Designing a nanobody against PurS

The target is PurS, a subunit of phosphoribosylformylglycinamidine synthase, an enzyme of purine biosynthesis. The site combines a helix, a neighbouring strand and nearby loops. All structures and binding effects here are computed predictions, not experimental results.

Target sequence: MAINGKTRAMKARVTVTLKNGVLDPQGKAIEGALGALGFDGINGVRQGKVFDVELSDRDAAKAREELTAMCEKLLANTVIENYAIEIL

Starting nanobody: QVQLVESGGGSVQAGGSLRLSCAASGSISGLAAMAWFRQAPGKGREGVAVIGQKTYYADAVKGRFTISQDNAKNTLYLQMNSLKPEDTAMYYCAAAKTYYPDRDPFDLSLYDYWGQGTQVTVSS

Predicted complex (target, then binder):
Amino acid sequence: MAINGKTRAMKARVTVTLKNGVLDPQGKAIEGALGALGFDGINGVRQGKVFDVELSDRDAAKAREELTAMCEKLLANTVIENYAIEIL
Amino acid sequence: QVQLVESGGGSVQAGGSLRLSCAASGSISGLAAMAWFRQAPGKGREGVAVIGQKTYYADAVKGRFTISQDNAKNTLYLQMNSLKPEDTAMYYCAAAKTYYPDRDPFDLSLYDYWGQGTQVTVSS
Repeated sequence: MAINGKTRAMKARVTVTLKNGVLDPQGKAIEGALGALGFDGINGVRQGKVFDVELSDRDAAKAREELTAMCEKLLANTVIENYAIEIL
Repeated sequence: QVQLVESGGGSVQAGGSLRLSCAASGSISGLAAMAWFRQAPGKGREGVAVIGQKTYYADAVKGRFTISQDNAKNTLYLQMNSLKPEDTAMYYCAAAKTYYPDRDPFDLSLYDYWGQGTQVTVSS
């Protein structure tokens, strides 16, 4: 149930993808499974993650700094993954 | 969507100054970066300056050009001092909606919106 006093929120989308050249065994397995299901012309599959993050309202530049820290510490493995941040 | 309109271009003698303006309108409150690019005749489009989480300048313009913005007017500026004939180009304003902290800020593919360009001609 909504609380009578409203809390403003902002939304961000974090997209995490594998760096170019990093192996994706799950993507390769999905590619094979799609072929087995009868889909032809599949020239590769690579998986990623999307996080929709709700934050209390704040300056967009500050939000991007905080979201960058979240990615560096938790949401992405920056050795093998890239990430992108969009304020919605 | 976002519309970008450049102005302030023109012809000046070497050593002169110009200030370019880029008026932004539309859904601009969430933009991650704005930038100036330029293209000389017969050459590729190259980055000049970026303002966003950080500010960047191409080596060729450091110390001579200053990027800035006025959020109240939704306007991006490029102050160009000590102009050289090599600065002659069509100058484009660009904007990105997505922040890519690990990508080269001068990568053209980061920018979703582009202006029509304004010509800068520097004569000796």

Numbering is sequential along each chain, with no antibody scheme applied. Substitutions are always in the nanobody, and each variant is compared with its parent, the best design up to that point.

Q: What happens with leucine in place of Tyr100, in the CDR3 loop?

A: Predicted binding is far weaker. Tyr100 rests against target Ala84, whereas the leucine variant cannot be placed reliably. A broad ring may cover that small side chain better than a branched one does.

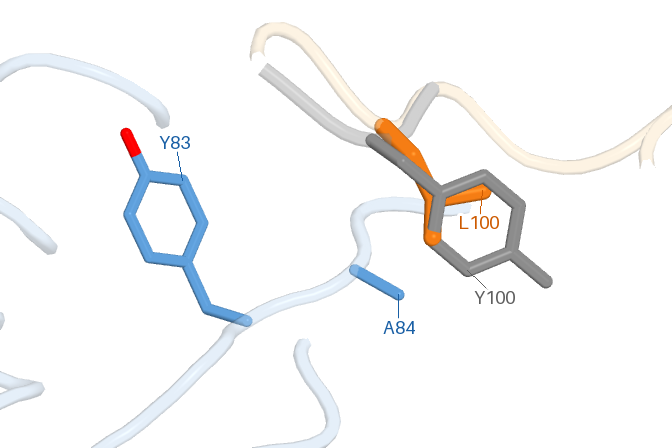
Leucine in place of Tyr100 near target Tyr83 and Ala84, with the old side chain gray, the new one orange and target residues blue. Dashes in these pictures mark polar contacts in a single prediction; a bond that most other predictions lack is treated as absent in the text.

Q: What about glutamate in place of Gly30, in CDR1?

A: Predicted binding is about the same. Positions 30 and 31 lose their backbone hydrogen bonds to target Arg64, and the glutamate finds no lasting partner. New CDR3 contacts with target Tyr83 and Ile85 may compensate. The parent stays.

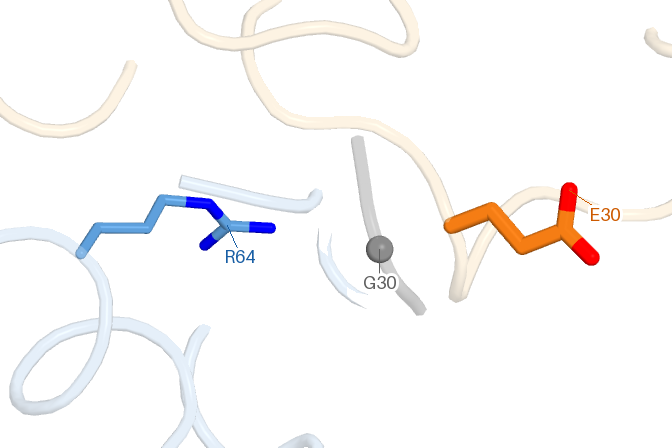
Glutamate in place of Gly30, with target Arg64.

Q: How does the design fare with arginine in place of Gly30 and valine in place of CDR3's Leu110?

A: It is more likely to bind, by the model, and becomes the parent. Arg30 keeps the backbone bond to target Arg64, while its long side chain lies against target Ile87 and hydrogen-bonds to the backbone of Leu88. Neither residue at 110 makes lasting target contact. Arginine's reach is a plausible explanation, though the substitutions are not separated.

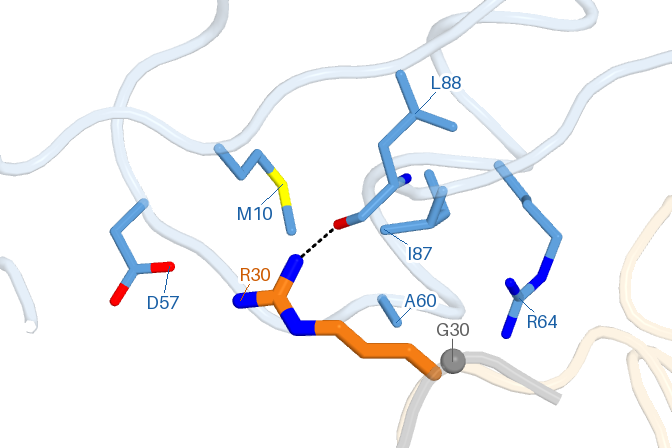
Arginine in place of Gly30, with target residues including Arg64, Ile87 and Leu88.

Q: What follows from methionine in place of CDR1's Ser29 and leucine in place of CDR3's Tyr99?

A: Predicted binding is much weaker. Position 29 still only grazes target Ala60, and Leu99 keeps tyrosine's contacts with target Arg64 and Ile85. In CDR2, Gln53 loses its bond to the target's Ala61 backbone and its packing against Arg64, but the cause cannot be assigned to either substitution.

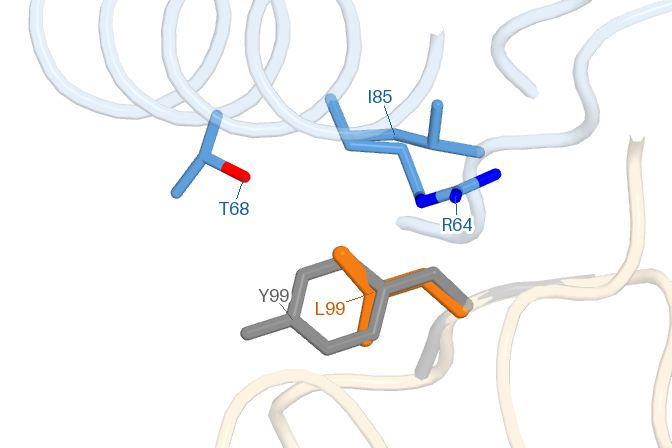
Leucine in place of Tyr99, with target Arg64, Thr68 and Ile85.

Q: And proline in place of Tyr100, with asparagine in place of Asp102?

A: This variant is far less likely to bind, by the model, and has no dependable placement. In the parent, Tyr100 covers target Ala84 and Asp102 skims target Asn82 and Tyr83. Proline removes the ring and constrains the backbone, which could disturb CDR3, although asparagine may contribute.

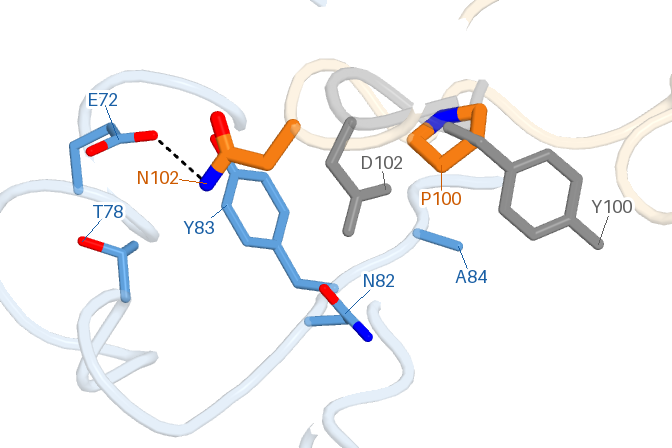
Proline in place of Tyr100 and asparagine in place of Asp102, near target Asn82, Tyr83 and Ala84.

Q: What comes of glutamate in place of Gln53 and methionine in place of Tyr100?

A: Predicted binding is far weaker. Glu53 forms a salt bridge with target Arg64, replacing glutamine's hydrogen bonds to Arg64 and the Ala61 backbone. Met100 still meets target Ala84. The contacts do not explain the drop, but they show that a new salt bridge guarantees nothing.

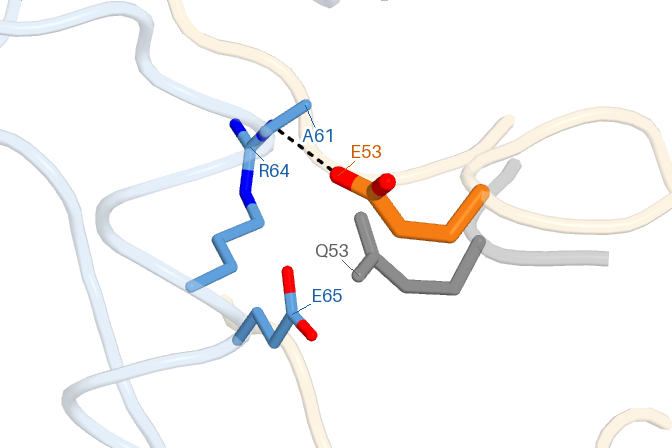
Glutamate in place of Gln53, with target Ala61, Arg64 and Glu65.

Q: What is the effect of threonine in place of Tyr99 and phenylalanine in place of Tyr100?

A: Binding is much less likely, by the model, and the predicted arrangement is unreliable. The parent's tyrosines contact target Arg64, Ile85 and Ala84. Threonine is far shorter and phenylalanine lacks the hydroxyl, so either loss could matter.

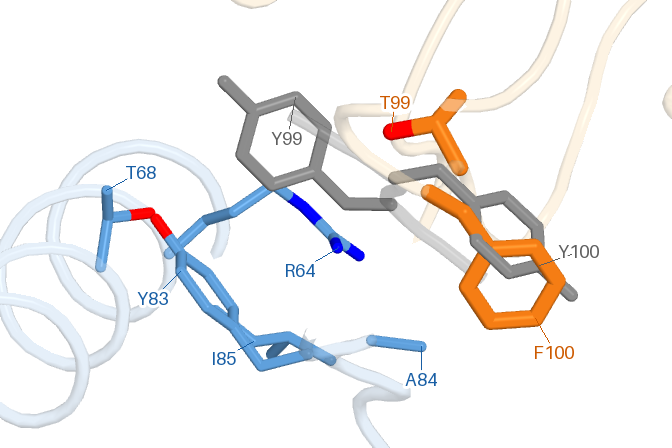
Threonine in place of Tyr99 and phenylalanine in place of Tyr100, near target Arg64, Ala84 and Ile85.

Q: How about lysine in place of Gln53 and tryptophan in place of CDR3's Pro101?

A: Predicted binding is far weaker, with no trustworthy placement. Lysine puts a positive charge where glutamine bonded to target Arg64, and tryptophan adds bulk where proline met target Tyr83. Repulsion and crowding are both possible.

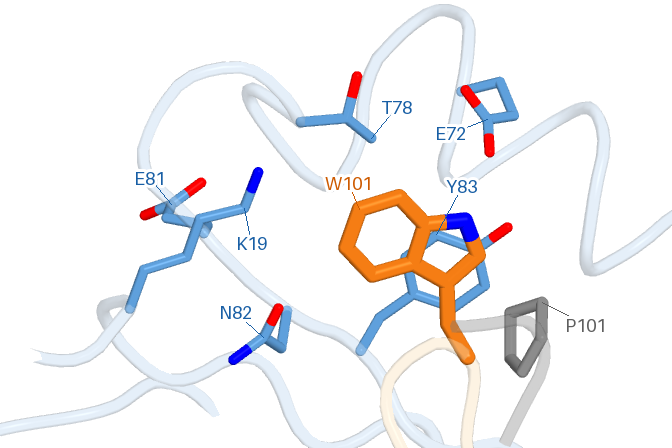
Tryptophan in place of Pro101, with target residues including Glu72, Asn82 and Tyr83.

Q: What does serine in place of Pro101 do?

A: Predicted binding is stronger, and this variant becomes the parent. Proline only leans on target Tyr83. Serine keeps that contact and hydrogen-bonds to the Tyr83 backbone through both its backbone and its side chain. Unlike proline, it has a backbone NH and a hydroxyl, which probably suit an exposed strand edge.

The nanobody also shifts. Ser29 takes over from Arg30 in bonding to target Arg64, Gln53 trades target Ala61 for Thr68, and Tyr99 meets target Tyr83.

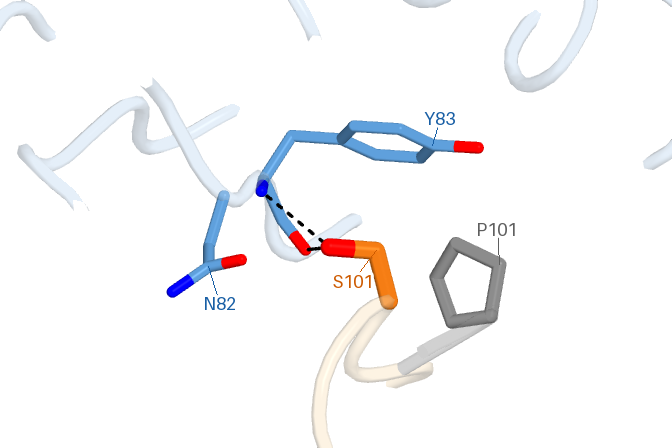
Serine in place of Pro101, with target Asn82 and Tyr83.

Q: What happens with glutamate in place of Arg30?

A: Predicted binding is weaker. The substitution removes a positive charge near target Arg8 and gives a backbone bond to target Arg64, but forfeits the contacts with Ile87 and Leu88. These seem to be worth more than relief from the like charges.

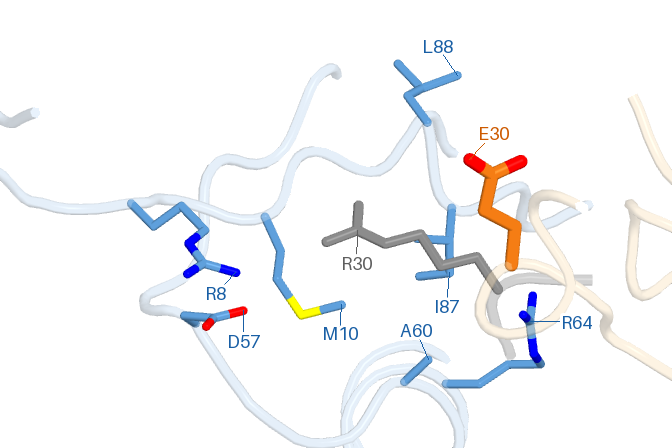
Glutamate in place of Arg30, with target residues including Arg8, Arg64, Ile87 and Leu88.

Q: And asparagine in place of Thr98, in CDR3?

A: The design is far less likely to bind, by the model. Threonine sits against target Ala84, while asparagine meets Glu86 instead, and the CDR1 bond to target Arg64 moves from Ser29 to Arg30. Threonine's compact, branched shape may fit this strand better.

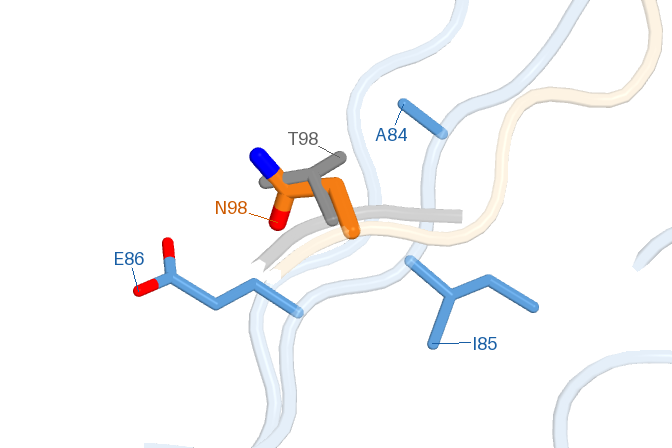
Asparagine in place of Thr98, with target Ala84, Ile85 and Glu86.

Q: What results from valine in place of Ser29 and leucine in place of Thr98?

A: Predicted binding is much weaker. Val29 keeps the backbone bond to target Arg64 and adds contact with Ala60. Leu98 leaves target Ala84 and only brushes Ile85 and Glu86, while Gln53 and Lys97 lose target Thr68 and Glu86, respectively. This echoes the asparagine result, though valine's part is unknown.

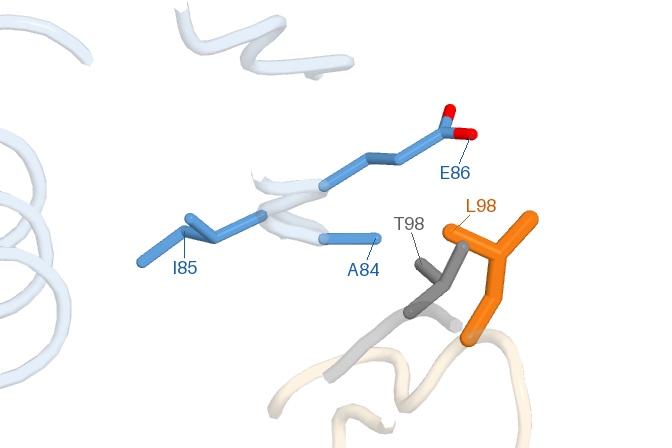
Leucine in place of Thr98, with target Ala84, Ile85 and Glu86.

Q: What about isoleucine in place of CDR1's Leu31 and alanine in place of Ser101?

A: By the model, binding is far less likely. Ile31 loses leucine's backbone bond to target Arg64. Ala101 retains backbone pairing with target Tyr83 but lacks the hydroxyl's bond, and Asp102 loses its hydrogen bond to target Asn82. Both substitutions may be costly.

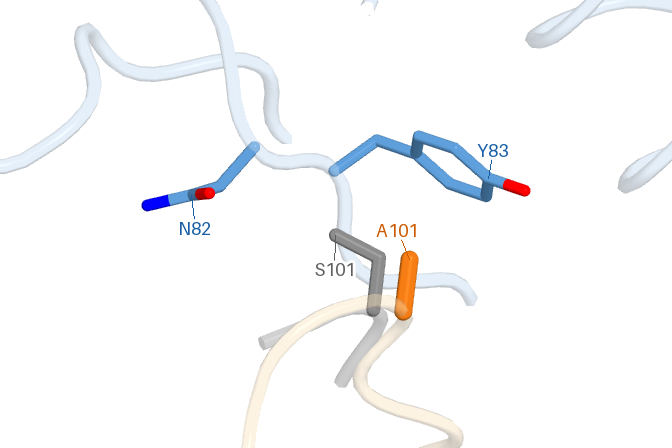
Alanine in place of Ser101, with target Asn82 and Tyr83.

Q: How does tyrosine in place of Ser101 fare?

A: Predicted binding is far weaker. The ring reaches target Thr78, and backbone pairing with Tyr83 survives. However, serine's side-chain bond disappears, as do the bonds from Asp102 to target Asn82 and Ser29 to target Arg64. A hydroxyl apparently needs to lie close to the backbone here.

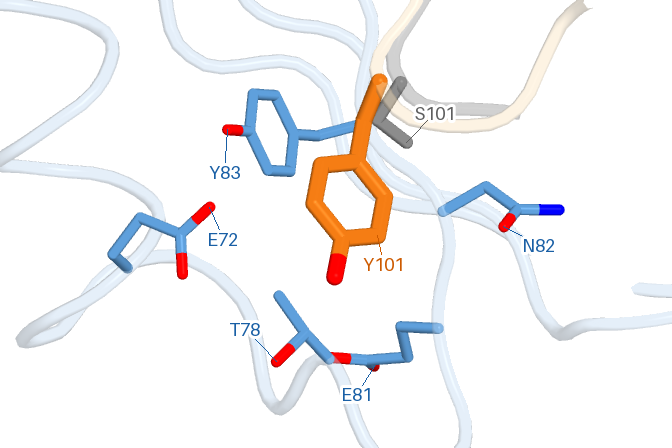
Tyrosine in place of Ser101, with target residues including Thr78, Asn82 and Tyr83.

Q: What follows from lysine in place of Gln53 and histidine in place of Ser101?

A: The variant is much less likely to bind, by the model. Lys53 loses the hydrogen bond to target Thr68. His101 bonds to target Glu72 and Tyr83, yet serine's side-chain bond to the Tyr83 backbone goes, along with Asp102's bond to target Asn82. The new bonds may not repay those losses.

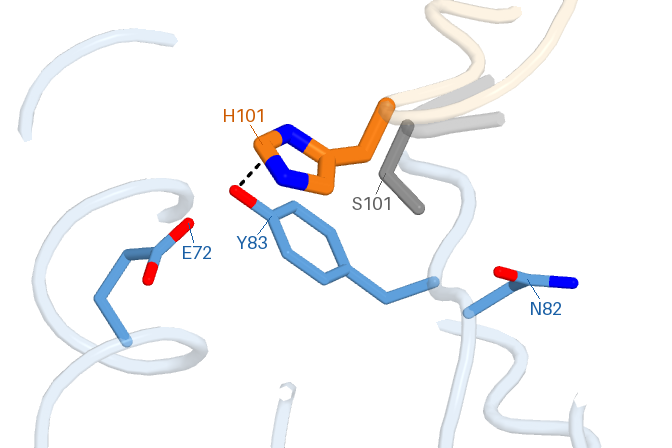
Histidine in place of Ser101, with target Glu72, Asn82 and Tyr83.

Q: What is the effect of tyrosine in place of CDR3's Lys97 and methionine in place of Tyr99?

A: Predicted binding is far weaker. Tyr97 still touches target Glu86, without lysine's complementary charge. Met99 keeps backbone pairing with target Ile85 but exchanges Tyr83 for Arg64. The nanobody shifts, and Arg30 gives up target Leu88 while gaining a salt bridge with Glu86. Either the lost charge or the lost ring could be responsible.

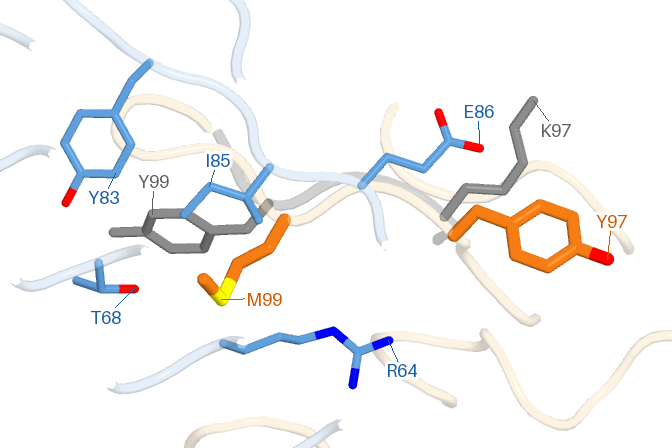
Tyrosine in place of Lys97 and methionine in place of Tyr99, near target Arg64, Tyr83, Ile85 and Glu86.

Q: And glutamate in place of Tyr100?

A: Predicted binding is much weaker. Tyrosine's packing against target Ala84 dwindles to a faint touch on Tyr83 and Ala84. A charged side chain is probably a poor cover for this nonpolar spot.

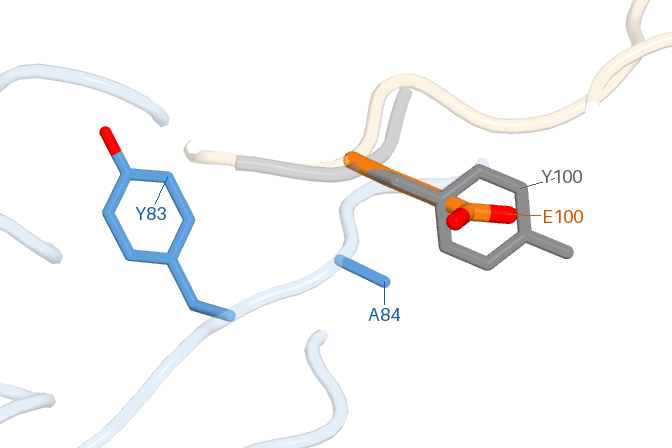
Glutamate in place of Tyr100, with target Tyr83 and Ala84.

The best design overall carries arginine in place of Gly30, serine in place of Pro101 and valine in place of Leu110. By the model, it is far more likely to bind than the starting nanobody, and its interface is predicted with confidence.

Final sequence: QVQLVESGGGSVQAGGSLRLSCAASGSISRLAAMAWFRQAPGKGREGVAVIGQKTYYADAVKGRFTISQDNAKNTLYLQMNSLKPEDTAMYYCAAAKTYYSDRDPFDLSVYDYWGQGTQVTVSS

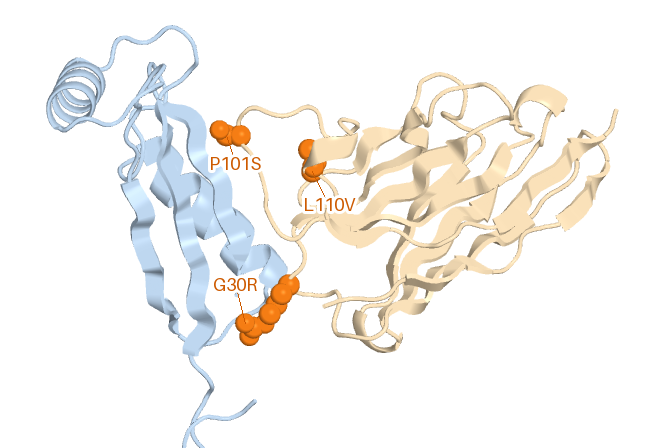
The whole final complex, with the target pale blue, the nanobody pale orange and side chains that differ from the start as orange spheres.

The predictions favor a CDR3 that follows the target strand from Asn82 to Glu86, pairing backbone to backbone at nanobody positions 99 and 101. They favor compact threonine at 98 and tyrosine at 100 against target Ala84, and a small hydroxyl side chain at 101 beside target Tyr83. In CDR1, they favor long arginine at 30 reaching target Ile87 and Leu88, with the backbone at 29 and 31 holding target Arg64. Gln53, Lys97, Tyr99 and Asp102 are worth keeping, though they were only changed alongside other residues.

The predictions argue against bulk at 101, longer side chains at 98, replacing Tyr100, and trading a close fit for an attractive charge pair.